Q: The target is a DUF5659 domain-containing protein from Chlamydiia.

Target sequence: MKNDFKIIISSDLDYEDLCAEIYFDNQFVAILTQEKGFENLLIEIYPPENKKSWLFKFSEFENILKKAKEKLWEMQKK

Starting antibody Fv, numbered sequentially along each chain (H: heavy, L: light, target residues unprefixed): VH: EVQLVESGGGLVQPGGSLRLSCAASGFTIIDSAMHWVRQSPGKGLEWVARILIEESLIRYADSVKGRFTISADTSKNTAYLQMNSLRAEDTAIYYCSREYPYIRHVIDYWGQGTLVTVSS VL: DIQMTQSPILLSASVGDRVTITCRASQDVGIHPAWYQQRTNGSPRLLIYSEFILMSGVPSRFSGSRSGTDFTLTISSLQPEDEADYYCQQSYKKPMTFGAGTKVEIK

This is the structural model for those sequences.
């Protein structure tokens, strides 16, 4: 399954609230944080390891951001 | 090229204090997250503390919270661990560590470690 | 805290053998686990992160895999320089925790 996004909800060391992590082919891409509330999400985007920049299909990246936000909301209801 | 050199370990009585230093070269610590991780024969590897200097984010393991203080001096490119109220269970090799820049909380460089022995 | 249980504790094998080390997490840890190698009198060295990603300079005989909460480090053809302790680590849930280690010996 190459060219595959994954979303992981984690309890990061630095943050009080749950975070949504986005991976592409198991390389870390970004973390969504909600320390100032879910309506004020922040995203921290990391560089790729062995190339100058990420290159994603627009629709796939748009969709994964939406899914990450939805999953974060669903998990914090617990 | 990247090097981390710990110093300041030694033998100390319970209740005593030590200050560990971690001199970094080959990168600028202000741009990185730095960790202390300790290793003991009985407990293996145990995370101790993390500092992200630019964001002013500091975190400690529960076992050391209130007793240990992580800090940095960016002008010397050096991180520190002030250890107070030391206990026998703090006996370990203390590694200074750099967080891998491409992912969170995974360590790509470890120093050679400095031994701390807490014994009566 | 999430416990990372490694097996076996001690593994004795010959040069050329396929070696498998397992790390079981006490709960879901996503793909966070990483693997470290520590040779005698050395510091830990990152081998693998995010389940199967090899660090630059790590020989291709090393690989990682996952089945549920079981994470596996495999050395496809054991070499003399692979004699070391191996540790898994999770960073999925605070505090980050390590396995107790697996010693690999050349017999």
């Amino acid at each position: 399954m190459k060219n595959d996004f994954k979303i992981i909800i984690s309890s990061d060391l630095d943050y009080e609230d749950l975070c949504a992590e986005i991976y592409f082919d198991n390389q870390f891409v970004a973390i969504l944080t909600q320390e100032k509330g879910f309506e004020n999400l922040l995203i921290e985007i990391y560089p790729p390891e062995n190339k100058k920049s990420w290159l994603f299909k627009f629709s796939e990246f748009e969709n994964i951001l939406k899914k990450a936000k939805e999953k974060l909301w669903e998990m914090q209801k617990k | 090229e990247v090097q981390l050199v710990e110093s300041g370990g030694g033998l100390v009585q319970p209740g005593g204090s030590l200050r560990l230093s971690c001199a970094a070269s080959g990168f600028t610590i202000i741009d990185s997250a730095m960790h202390w991780v300790r290793q003991s024969p009985g407990k293996g590897l145990e995370w101790v503390a993390r500092i992200l200097i630019e964001e002013s984010l500091i975190r400690y393991a529960d076992s050391v919270k209130g007793r240990f203080t992580i800090s940095a001096d960016t002008s010397k490119n050096t991180a520190y661990l002030q250890m107070n109220s030391l206990r026998a269970e703090d006996t370990a090799i203390y590694y200074c560590s750099r967080e891998y820049p491409y992912i969170r909380h995974v360590i790509d460089y470890w120093g050679q470690g400095t031994l701390v022995t807490v014994s009566s | 805290d999430i416990q990372m249980t490694q097996s076996p504790i001690l593994l004795s094998a010959s040069v050329g053998d396929r070696v498998t080390i397992t790390c079981r997490a006490s709960q879901d840890v996503g793909i966070h686990p990483a693997w470290y190698q520590q040779r005698t009198n050395g510091s830990p060295r990152l081998l693998i992160y995010s389940e199967f990603i090899l660090m630059s300079g790590v020989p291709s005989r090393f690989s990682g895999s996952r089945s549920g909460t079981d994470f596996t480090l495999t050395i496809s053809s054991l070499q003399p320089e692979d004699e070391a302790d191996y540790y898994c680590q999770q960073s999925y849930k605070k505090p980050m925790t390590f396995g107790a280690g697996t010693k690999v010996e050349i017999k």

All structures and binding changes here are computed, not measured.

The first mutant has Y to R at position H:100 and I to V at position L:53. The CDR-H3 tyrosine hydrogen-bonds to E49, and the CDR-L2 isoleucine rests against N26. What happens?

A: Predicted affinity decreases sharply, so the starting antibody remains the working design. The mutant cannot be placed reliably on the target, leaving no contacts to interpret, and neither mutation can be singled out.

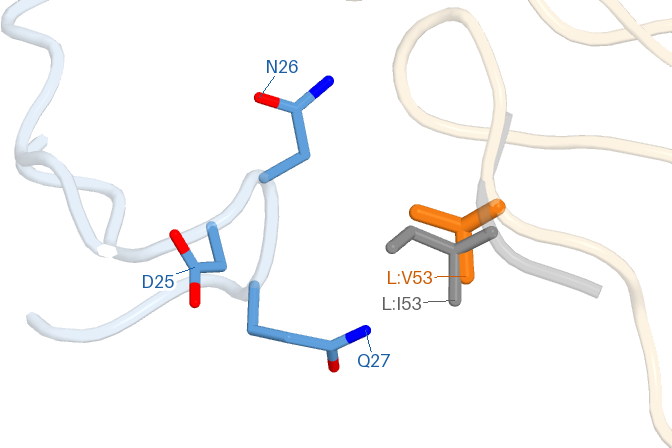
I to V at position L:53 near D25, N26 and Q27, with the old side chain gray, the new one orange and target residues blue. The close-ups each come from a single predicted structure, whose polar contacts are dashed; the text follows the consensus of the predictions, so the two can differ.

Q: What about G to D at position L:30, in CDR-L1, where the glycine only grazes I8?

A: This is predicted to strengthen binding and joins the working design. The aspartate forms a salt bridge with K6 and lies against I8. It probably helps by pairing with a positive charge that glycine cannot reach.

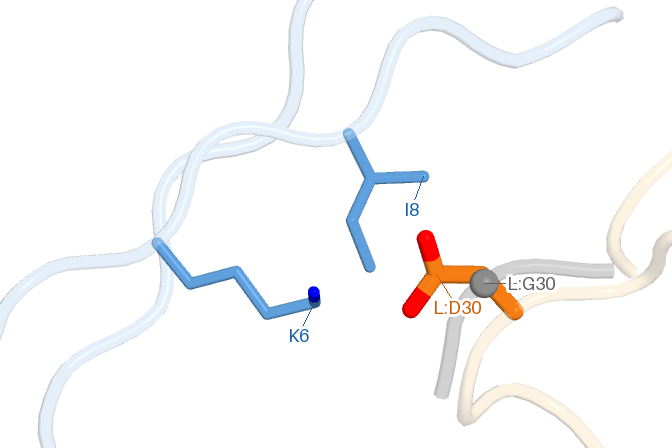
G to D at position L:30, with K6 and I8.

Q: In CDR-H3, H:H105 hydrogen-bonds to D12 and touches both D12 and L13. How does H to V at position H:105 fare?

A: It is computed to be strongly unfavorable and is dropped. Valine keeps only the L13 contact. Its nonpolar side chain offers no hydrogen bond to D12, which likely explains the loss.

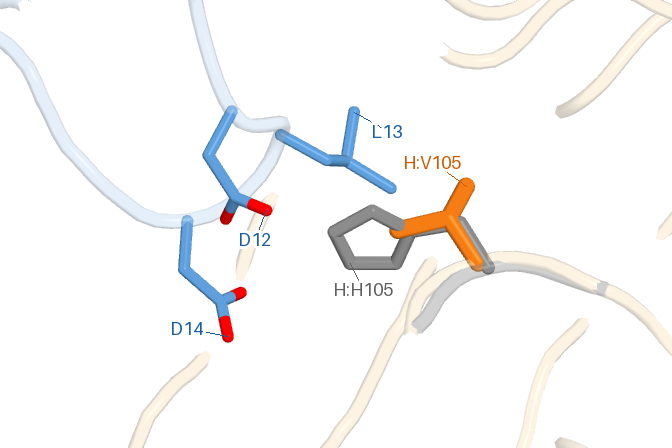
H to V at position H:105, with D12, L13 and D14.

Q: And K to T at position L:93, a CDR-L3 residue lying against S11?

A: Predicted affinity is essentially unchanged, and the lysine stays. Threonine also touches S11, while L:K94 gains a hydrogen bond to that serine. The contact at L:93 apparently needs neither length nor charge.

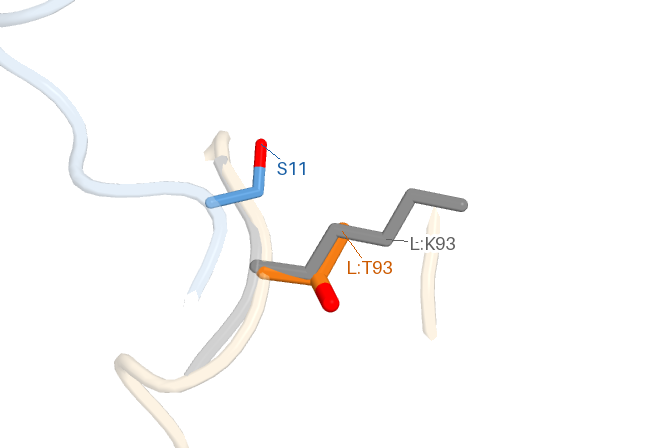
K to T at position L:93, beside S11.

Q: CDR-H2 takes E to K at position H:55 and L to H at position H:57. The glutamate has no lasting target contact, and the leucine leans on D14. What follows?

A: The mutant is predicted to bind better, and both mutations enter the working design. H:K55 makes a salt bridge with E44, while H:H57 hydrogen-bonds to D14 and touches Y15. H:R59 also gains a salt bridge with D14. A positive charge and a hydrogen-bond donor plausibly suit this acidic surface, though their separate effects are unknown.

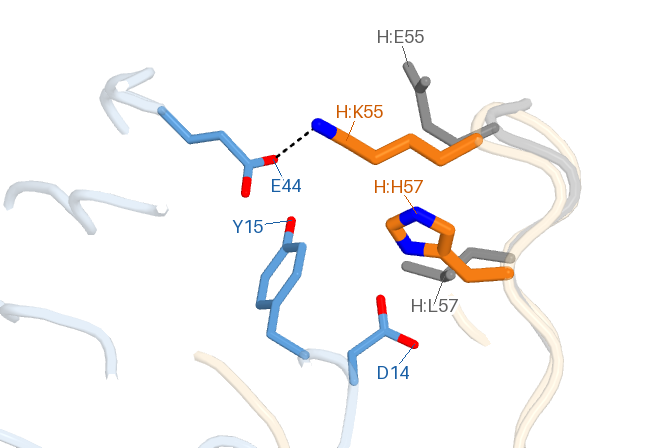
E to K at position H:55 and L to H at position H:57, with D14, Y15 and E44.

Q: Consider Y to F at position H:100 with Y to I at position H:102. The former tyrosine hydrogen-bonds to E49, and the latter lies along P47, P48 and E49.

A: Predicted affinity is far lower, and neither is kept. No trustworthy binding arrangement emerges. Phenylalanine lacks the hydroxyl for E49, and isoleucine lacks a flat ring to lay against prolines, so either loss could matter.

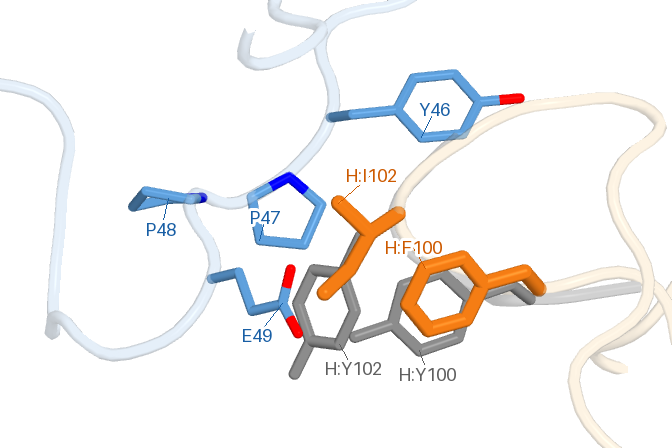
Y to F at position H:100 and Y to I at position H:102, overlaid on the earlier design's pose, with Y46, P47, P48 and E49.

Q: What of Y to P at position H:102, the tyrosine along P47 to E49, together with I to L at position H:103, which rests on F28?

A: The pair is predicted to weaken binding greatly and is discarded. The proline touches Y46 instead, and the leucine leaves F28 and just brushes E49. H:W47 also loses L13. Proline may reshape CDR-H3, but the leucine could contribute too.

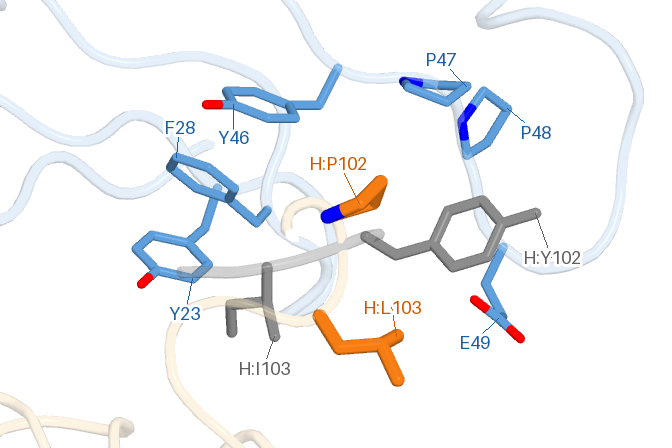
Y to P at position H:102 and I to L at position H:103, with Y23, F28 and Y46 through E49.

Q: H:R104, in CDR-H3, forms salt bridges with D12, D14 and E44, hydrogen-bonds to Y46, and presses against F28, I31 and Y46. What does R to P at position H:104 do?

A: Predicted affinity decreases steeply, so arginine stays. Proline touches F28 and Y46 but makes none of the polar interactions. The acidic cluster probably needs the positive charge that is lost.

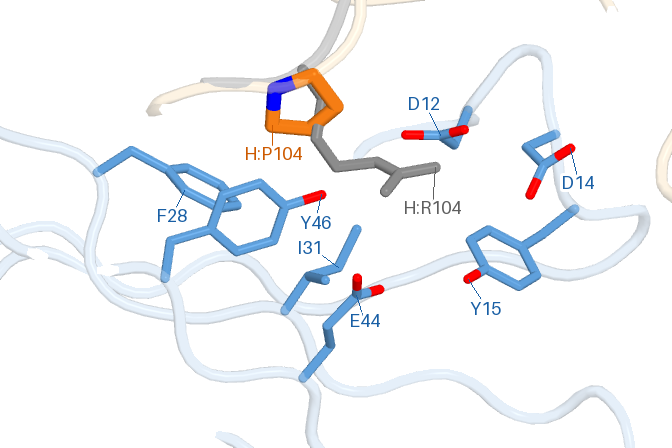
R to P at position H:104, with D12, D14, F28, I31, E44 and Y46.

Q: In CDR-L2, the backbone of L:S50 hydrogen-bonds to N26. How about S to Y at position L:50?

A: Predicted affinity is lower, and the serine is retained. Tyrosine reaches Y23 and F28, but the bond to N26 disappears. L:I31 also loses N26, and L:H32 loses I8. The bulky ring seems to displace its neighbors.

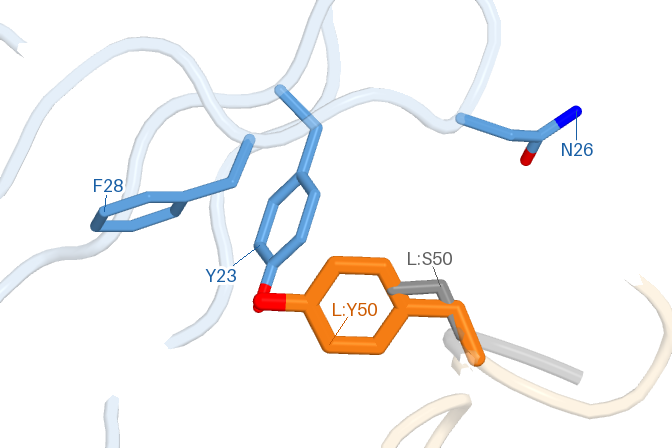
S to Y at position L:50, with Y23, N26 and F28.

Q: And I to Q at position H:103, where isoleucine sits against F28?

A: Predicted binding holds about level, and the working design is unchanged. Glutamine gives up F28 and hydrogen-bonds to Y23, perhaps an even trade. This hints that losing F28 is not the main problem in the earlier proline and leucine mutant.

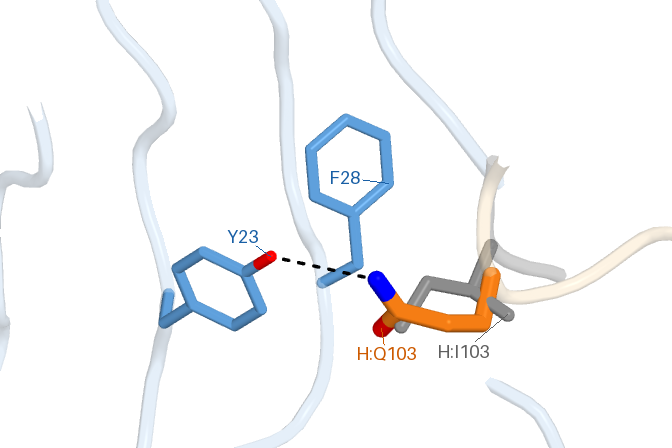
I to Q at position H:103, with Y23 and F28.

Q: L:H32, in CDR-L1, touches I8 and hydrogen-bonds to E21 and Y23. What comes of H to F at position L:32?

A: The mutant is predicted to bind much worse and is set aside. Phenylalanine contacts I8 and Y23 but cannot make the hydrogen bonds, and CDR-H2 loses interactions with D14. The histidine's ring nitrogens appear to matter more than ring shape alone.

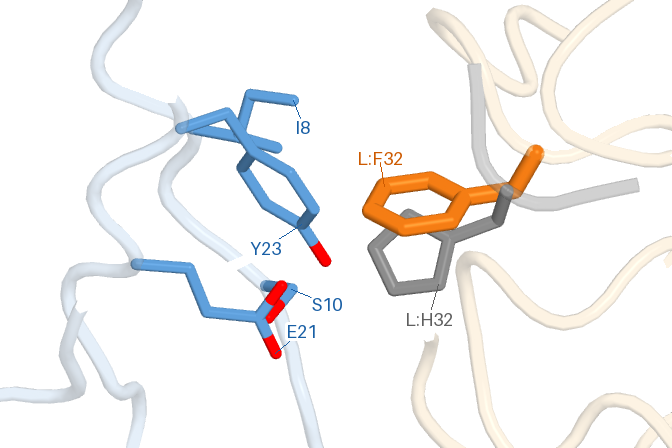
H to F at position L:32, with I8, S10, E21 and Y23.

Q: Another mutant combines L to M at position H:52, in CDR-H2, with P to E at position L:95, in CDR-L3. The leucine makes no consistent target contact, and the proline only skims L13.

A: The combination is computed to be highly unfavorable and is not adopted. Neither position's own contacts change, so they do not explain it. Elsewhere, H:H57 and H:R59 lose polar bonds to D14, and L:H32 loses its bond to Y23. The proline may support the shape of CDR-L3, but its effect is not isolated.

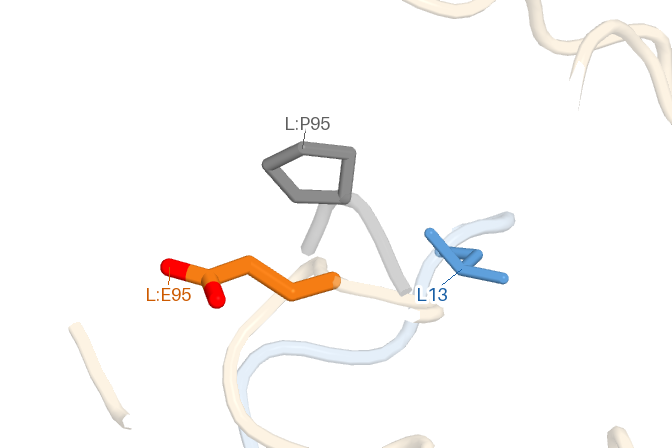
P to E at position L:95, near L13.

Q: What about R to H at position H:104, replacing the arginine that pairs with D12, D14 and E44?

A: This is predicted to weaken binding severely, and arginine again stays. Histidine hydrogen-bonds to D12 and Y46 but forms no salt bridge. Like proline, it is shorter than arginine and lacks a dependable positive charge, suggesting that hydrogen bonds alone are not enough.

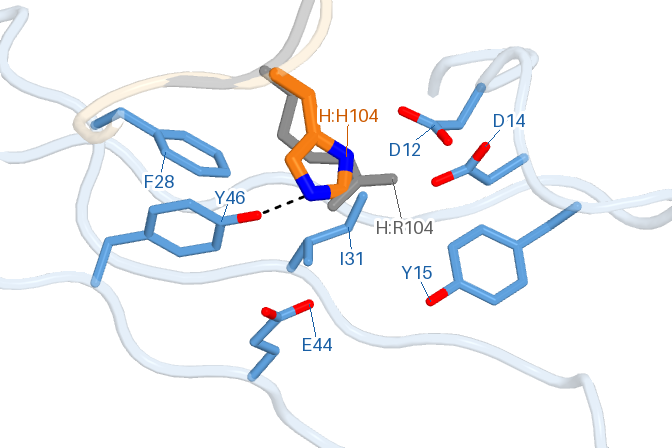
R to H at position H:104, with D12, D14, F28, I31, E44 and Y46.

Q: H:R59, in CDR-H2, makes a salt bridge with D14 and hydrogen-bonds to its backbone. How does R to K at position H:59 compare?

A: Predicted affinity decreases, so it is not carried forward. Lysine still touches D14, but its salt bridge goes to E16 and the backbone bond is lost. Arginine's broad guanidinium group is probably better at engaging the side chain and backbone together.

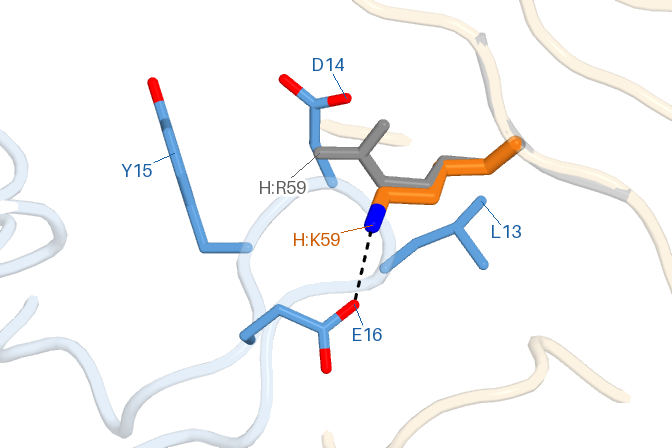
R to K at position H:59, with L13, D14, Y15 and E16.

Q: In CDR-L3, L:Y92 lies against I8 and S10 and shares a backbone-to-backbone hydrogen bond with S11. It also hydrogen-bonds to the I9 backbone. What about Y to K at position L:92?

A: Predicted affinity increases, and lysine joins the working design. It keeps the I8, S10 and S11 interactions but loses the I9 bond. L:K94 now rests against S11, and H:R104 sits less closely on Y46. These contacts do not clearly explain the gain, though extra positive charge may suit the largely acidic site.

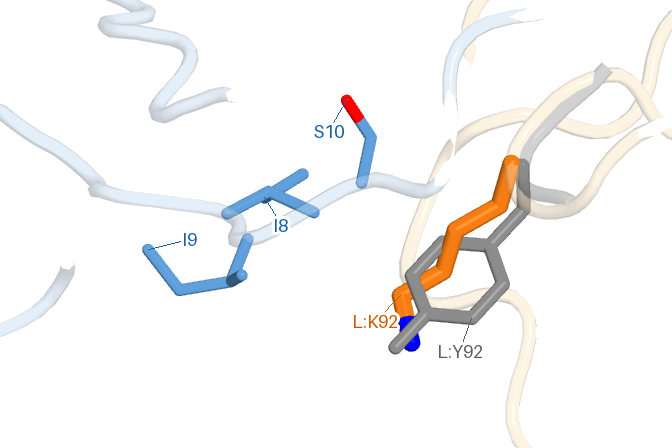
Y to K at position L:92, with I8, I9 and S10.

Q: And L to N at position H:52, where leucine has no persistent contact with the target?

A: The change is computed to be roughly neutral, and leucine stays. Asparagine does not engage the target either. This tolerance points toward the L:95 mutation in the earlier pair, although methionine is never tested alone.

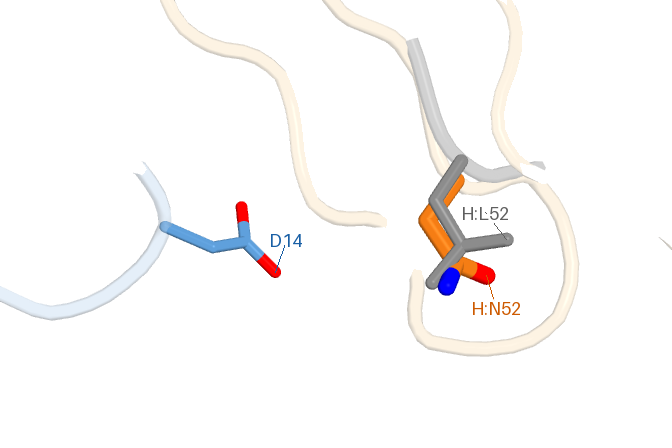
L to N at position H:52, near D14.

Q: Which design is best overall?

A: The one carrying G to D at position L:30, E to K at position H:55, L to H at position H:57 and Y to K at position L:92. Its predicted affinity is far higher than the starting antibody's, and its interface is modelled with confidence.

Final sequence: VH: EVQLVESGGGLVQPGGSLRLSCAASGFTIIDSAMHWVRQSPGKGLEWVARILIEKSHIRYADSVKGRFTISADTSKNTAYLQMNSLRAEDTAIYYCSREYPYIRHVIDYWGQGTLVTVSS VL: DIQMTQSPILLSASVGDRVTITCRASQDVDIHPAWYQQRTNGSPRLLIYSEFILMSGVPSRFSGSRSGTDFTLTISSLQPEDEADYYCQQSKKKPMTFGAGTKVEIK

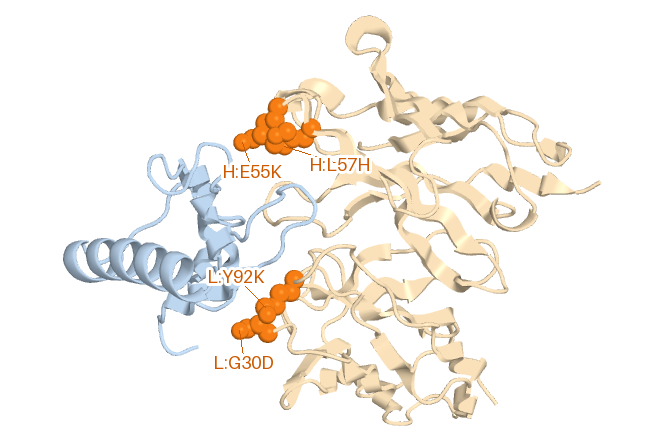
The whole final complex, with the target pale blue, the binder pale orange and side chains that differ from the start as orange spheres.

Q: What does this target want from a binder?

A: The predictions favor positive charges and hydrogen-bond donors around D12, D14 and E44: arginine at H:104 and H:59, histidine at H:105, and lysine at H:55 together with histidine at H:57. On the target's strands, they favor histidine at L:32 for E21 and Y23, aspartate at L:30 for K6, and a small residue at L:50 beside N26. Lysine is preferred to tyrosine at L:92, whose backbone pairs with S11 as that of L:K94 does.

The tyrosines at H:100 and H:102, facing P47 to E49, and the proline at L:95 look worth keeping, though they change only in paired mutants. H:52, H:103 and L:93 each tolerate a polar replacement. The predictions disfavor nonpolar replacements for the histidines at H:105 and L:32, bulk at L:50, and shorter substitutes for the arginines at D14, even one that keeps the charge.